Side-chain substitutions in a minibinder against a Streptomyces immunity protein

The starting design is a helical minibinder of 87 residues that rests its second and third helices against its target, an Immunity protein 35 domain-containing protein from Streptomyces.

Target sequence: MISQNDAFDAARTFLAGTEAGRTYTIVLQPELSTEHPIAWLVRFDSQEHLDTGDFTKAPFTRLVVVPKNGSAAHFPPSHLPVAEYLDRVARGEWPPNKA

Starting binder: LKFLKKYLKMIDNDIKNKKFSKKELNIVKIIKILMEKMAENFPPEEPPYFSEDFLLFVNVTIKLLKEIIKSGFKSYQPILNEQLKLQ

This is the structural model for those sequences.
Amino acid sequence: MISQNDAFDAARTFLAGTEAGRTYTIVLQPELSTEHPIAWLVRFDSQEHLDTGDFTKAPFTRLVVVPKNGSAAHFPPSHLPVAEYLDRVARGEWPPNKA
Amino acid sequence: LKFLKKYLKMIDNDIKNKKFSKKELNIVKIIKILMEKMAENFPPEEPPYFSEDFLLFVNVTIKLLKEIIKSGFKSYQPILNEQLKLQ
Repeated sequence: MISQNDAFDAARTFLAGTEAGRTYTIVLQPELSTEHPIAWLVRFDSQEHLDTGDFTKAPFTRLVVVPKNGSAAHFPPSHLPVAEYLDRVARGEWPPNKA
Repeated sequence: LKFLKKYLKMIDNDIKNKKFSKKELNIVKIIKILMEKMAENFPPEEPPYFSEDFLLFVNVTIKLLKEIIKSGFKSYQPILNEQLKLQ
């Protein structure tokens, strides 16, 4: 099981490889980050948005899911609340049957 | 989602063909950028759920649309109406 500090490191590494990390100066927000039973929920923003208040400089997605079991950090699905996504993962109900 | 692509085309035409003041042009260009980001990230299903991150973009766009309408561009009212439905 990974610690919160390990989760922040994993989120930073993951974001570096994304469009957000290539476009913006990423700032993790520990004070806004939360915990789910199976994952750390790491909030982030861009320094550019924080410095200017200019929302055109903010990343569109500002949350990373870091599984506590050491699985890969990822962006949550966009079509349901993140808590519900993680609850389904915890119950073994993800991914859903599309048939 | 259809409304975003329809109105982005209208906004592009307006930028090209309308005489905005410097302040008005800046507002309209920001509206365009925000709506482009929404269109690129619109949920793939027709779901009732929009993330907090998505809704922040909607709320900023609504504020700017109100400003440009107040400045005299009432043709932007249908765009505002569609954005208000997303809340």

These helices gather around target F55, T56 and F60. Binder D53 pairs with target R43 and R62, while the loop between the helices lies against target H79, L80 and P81. All structures and effects on binding are computed predictions, not measurements. Each candidate makes one substitution in the parent sequence, the best binder so far.

Q: Binder P44, in the loop, has no steady target contact. What does P44A do?

A: Predicted affinity is about the same, and proline stays. Alanine also makes no steady contact, although binder F42 now meets target S78.

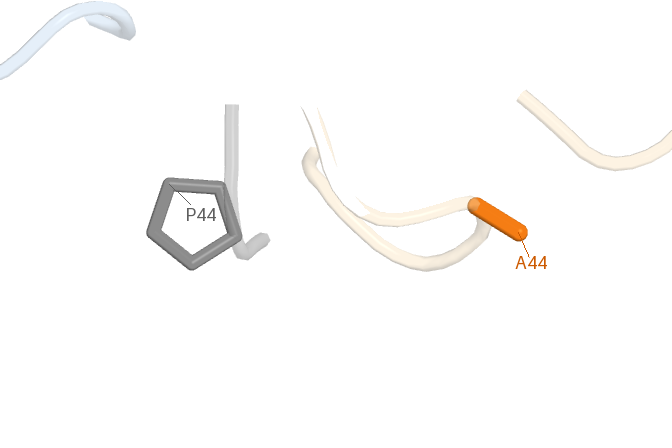
P44A, with the old binder laid onto the new pose, the old side chain gray and the new orange; target residues, blue in close-ups, are too distant to be drawn. Here and below, any dashes link polar atoms that lie close in one sampled model; only those that persist from model to model count as bonds in the text.

Q: Binder F57, in helix 3, lies against target F55 and F60. How does F57M fare?

A: Predicted binding is far weaker. The candidate has no reliable placement, so its contacts are unknown. Flexible methionine may define this surface less well than the ring does.

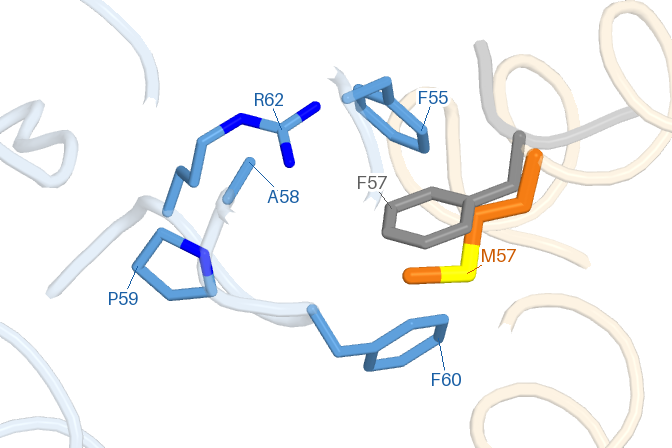
F57M with target F55, A58, P59, F60 and R62.

Q: Binder N41, in helix 2, touches target F60. What follows from N41I?

A: The modelled interface deteriorates sharply, leaving the binder's position uncertain. Branched, nonpolar isoleucine may fit poorly here despite the neighbouring aromatic ring.

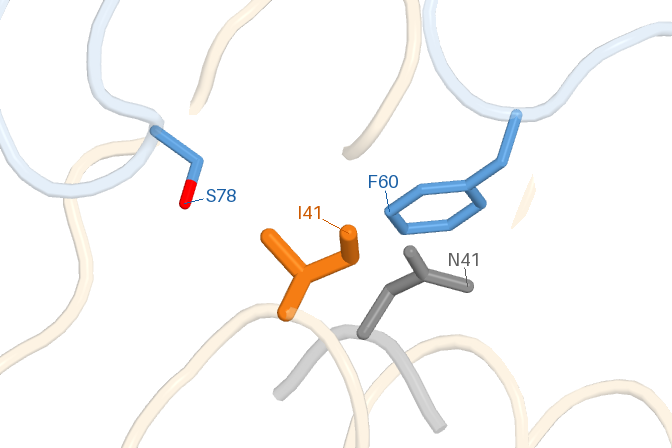
N41I with target F60 and S78.

Q: Binder L34, in helix 2, rests on target F55 and T56. What happens with L34K?

A: Predicted affinity is much lower, and no dependable complex emerges. A likely cost is burying a charge against a hydrophobic patch.

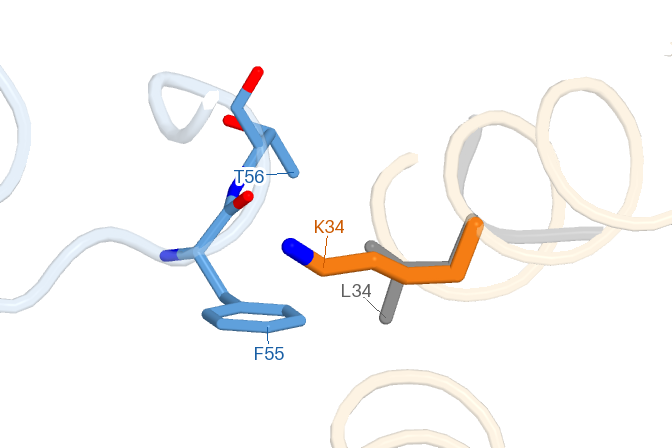
L34K laid onto the earlier pose, with target F55 and T56.

Q: What if the same leucine, beside target F55 and T56, undergoes L34W?

A: The modelled interaction gets far weaker, with no trustworthy arrangement of the chains. Tryptophan is hydrophobic but probably too bulky for this space.

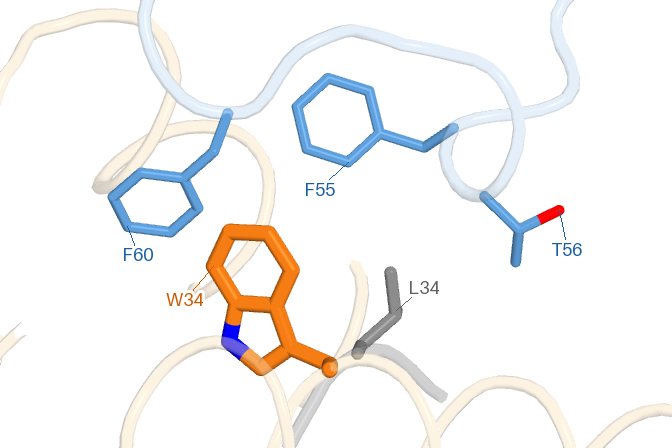
L34W laid onto the earlier pose, with target F55, T56 and F60.

Q: Binder I30, in helix 2, contacts target T56. What does I30K do?

A: Predicted binding is stronger, and I30K enters the parent sequence. Lysine keeps the contact and forms a salt bridge with target D54, while binder F57 gains contact with target P59. A positive charge plausibly suits this acidic edge.

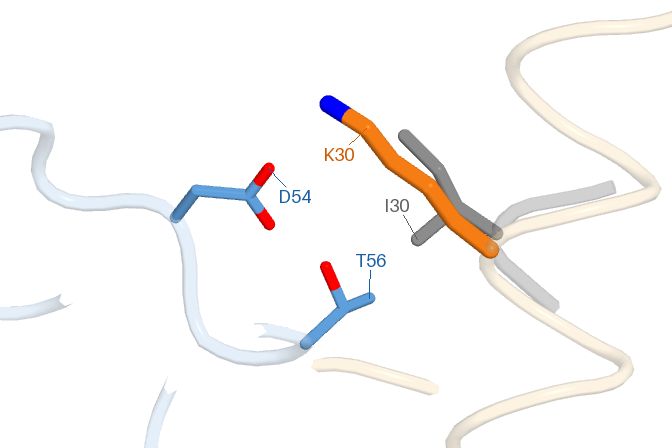
I30K with target D54 and T56.

Q: Binder F57 now touches target F55, P59 and F60. How does F57T fare?

A: The modelled interface improves, and F57T is carried forward. Threonine still reaches both target rings, though not P59, and binder E45 regains a contact with target H79 seen in the starting design. A compact side chain may let the surfaces settle together.

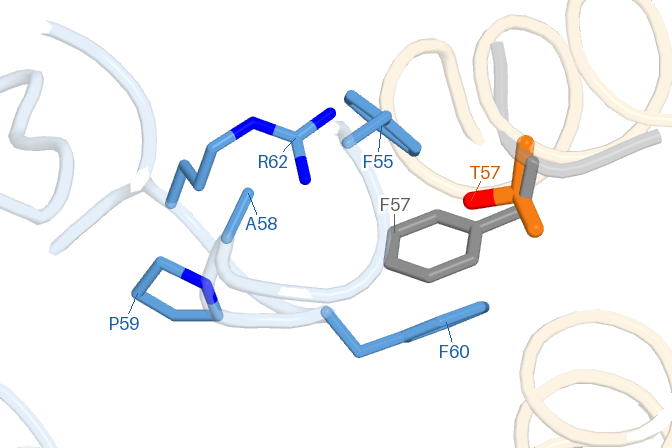
F57T with target F55, A58, P59, F60 and R62.

Q: Binder I33, in helix 2, leans on target T56. What comes of I33Y?

A: Predicted affinity is lower. Tyrosine keeps that contact, but binder K37 loses its hydrogen bonds to the backbone of target T56 and A58. The larger ring may displace this lysine, a helical turn away.

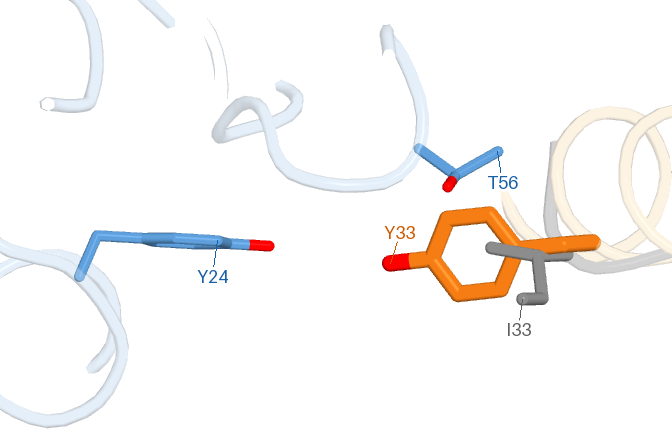
I33Y with target Y24 and T56.

Q: Binder L34 still sits against target F55 and T56. What is the effect of L34F?

A: Predicted binding is much weaker, and the binder cannot be placed with confidence. Together with the lysine and tryptophan results, this suggests that leucine's shape matters as well as its hydrophobicity.

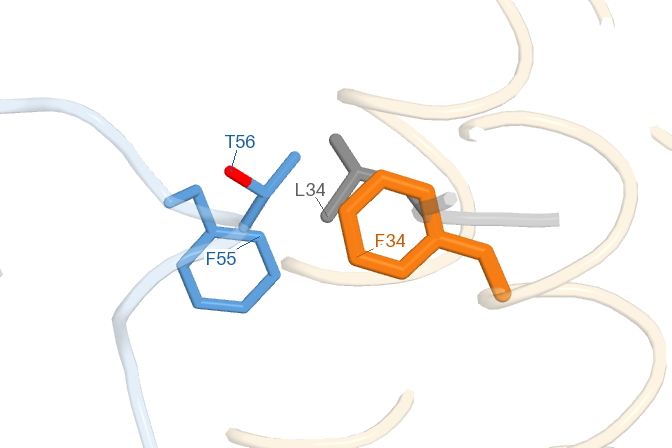
L34F with target F55 and T56.

Q: Binder E40, in helix 2, lacks a steady target partner. What does the charge reversal E40K do?

A: The modelled interaction is essentially unchanged, so glutamate stays. Lysine only grazes target E19, apparently too lightly to matter.

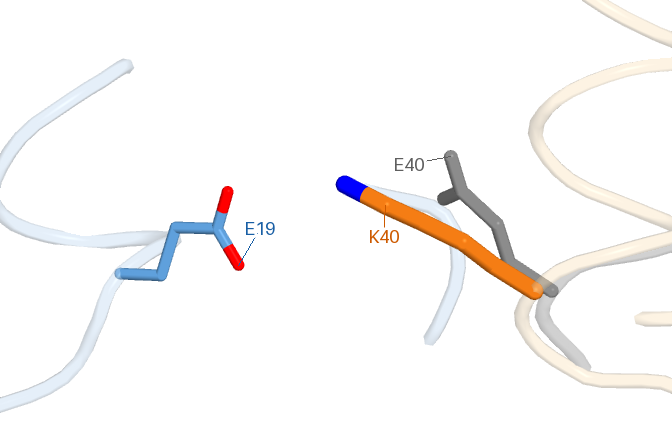
E40K with target E19.

Q: Binder K37, in helix 2, touches target F60 and hydrogen-bonds to target Y24 and the backbone of T56 and A58. How does K37F fare?

A: The modelled interface deteriorates severely, and no reliable binding arrangement remains. Phenylalanine's side chain cannot supply those hydrogen bonds, which probably explains the loss.

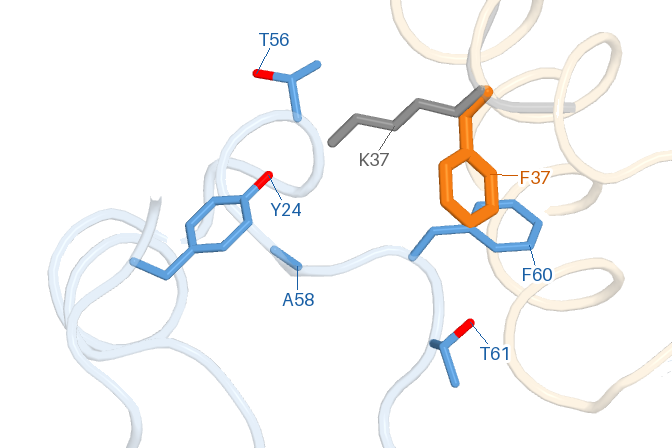
K37F laid onto the earlier pose, with target Y24, T56, A58, F60 and T61.

Q: Binder D53, in helix 3, forms salt bridges with target R43 and R62, hydrogen-bonds to the R62 backbone, and lies against T61 and R62. What follows from D53A?

A: Predicted affinity is lower. Alanine touches only target F60, while binder K37 and T57 lose contact with that ring. The carboxylate likely anchors the helix and helps position nearby residues.

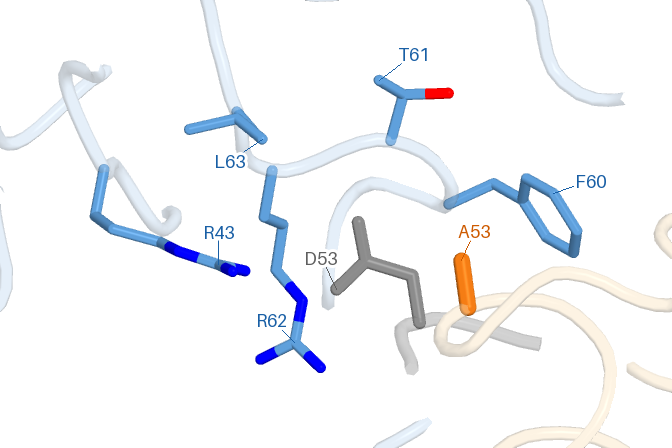
D53A with target R43, F60, T61, R62 and L63.

Q: Binder L56, in helix 3, rests against target F55. What happens with L56E?

A: The modelled interaction gets stronger, and L56E joins the parent sequence. Glutamate still touches target F55 and adds a salt bridge with target R62. Its carbon stem seems to preserve the packing while its tip answers the nearby charge.

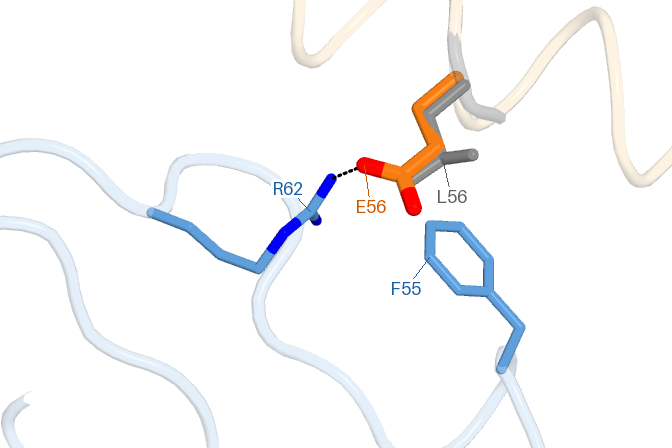
L56E with target F55 and R62.

Q: Binder T57 contacts target F55 and F60. What does T57M do?

A: Predicted binding is weaker, so threonine stays. Methionine reaches both rings, but binder K37 loses its hydrogen bond to target Y24 and its contact with F60. Methionine has now fared worse than both phenylalanine and threonine, suggesting a problem of shape or flexibility more than size.

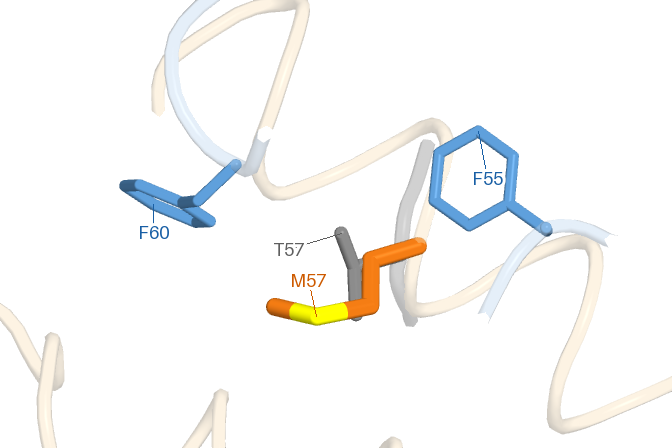
T57M with target F55 and F60.

Q: Binder Q83, in helix 4, makes no lasting target contact. What comes of Q83F?

A: Predicted affinity holds level, and the substitution is not kept. Phenylalanine does not engage the target either, and a new contact between binder M38 and target F60 brings no evident benefit.

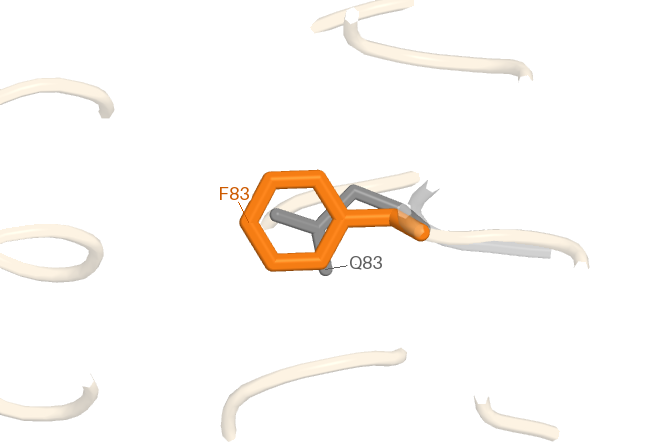
Q83F, with no target residue near enough to be drawn.

Q: Binder E45, in the loop, touches target H79. How does E45P fare?

A: The modelled interface is about as good as before, and glutamate remains. Proline gives up the contact, which suggests that it contributes little.

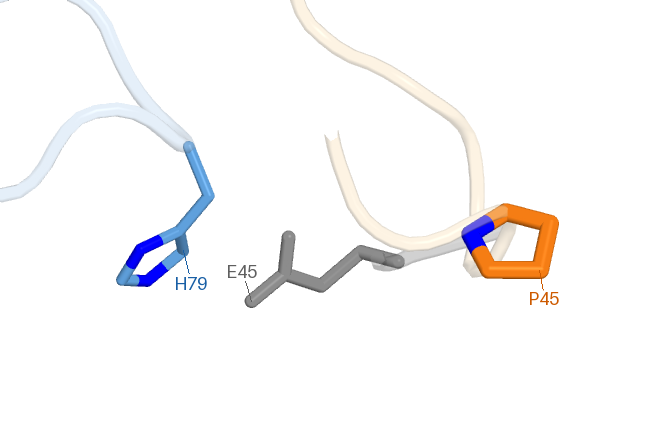
E45P with target H79.

Q: In the current parent sequence, binder K30 touches target T56 but no longer shows a salt bridge with D54. What does K30Q do?

A: Predicted binding hardly changes, and lysine is retained. Glutamine also touches target T56, so the earlier gain over isoleucine may reflect a long, polar side chain more than charge itself.

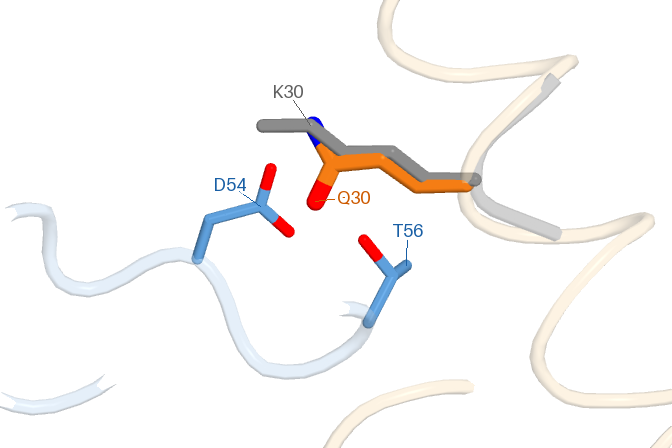
K30Q with target D54 and T56.

The best design overall carries I30K, L56E and F57T. Its predicted binding is far stronger than the starting design's, and its interface is modelled with confidence.

Final binder: LKFLKKYLKMIDNDIKNKKFSKKELNIVKKIKILMEKMAENFPPEEPPYFSEDFLETVNVTIKLLKEIIKSGFKSYQPILNEQLKLQ

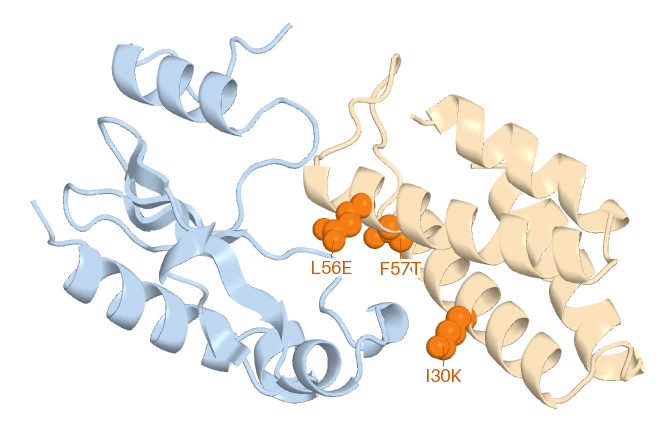
The final complex, with the target pale blue, the binder pale orange and the side chains that differ from the start as orange spheres.

Against this target, the predictions favor a close fit around target F55, T56 and F60, supported by polar contacts. On binder helix 2, that means leucine at 34, a hydrogen-bonding lysine at 37, isoleucine at 33, asparagine at 41, and a long polar residue such as lysine or glutamine at 30. On helix 3, they favor acidic residues at 53, facing target R43 and R62, and at 56, facing R62, with compact threonine at 57. Binder Y49, F54 and V60 also line the interface, but no candidate tests them.

The predictions disfavor aromatic replacements at binder positions 33, 34 and 37, lysine at 34, isoleucine at 41, methionine at 57, and removal of the acidic side chain at 53. The substitutions tried at 40, 44, 45 and 83 make little difference to predicted affinity.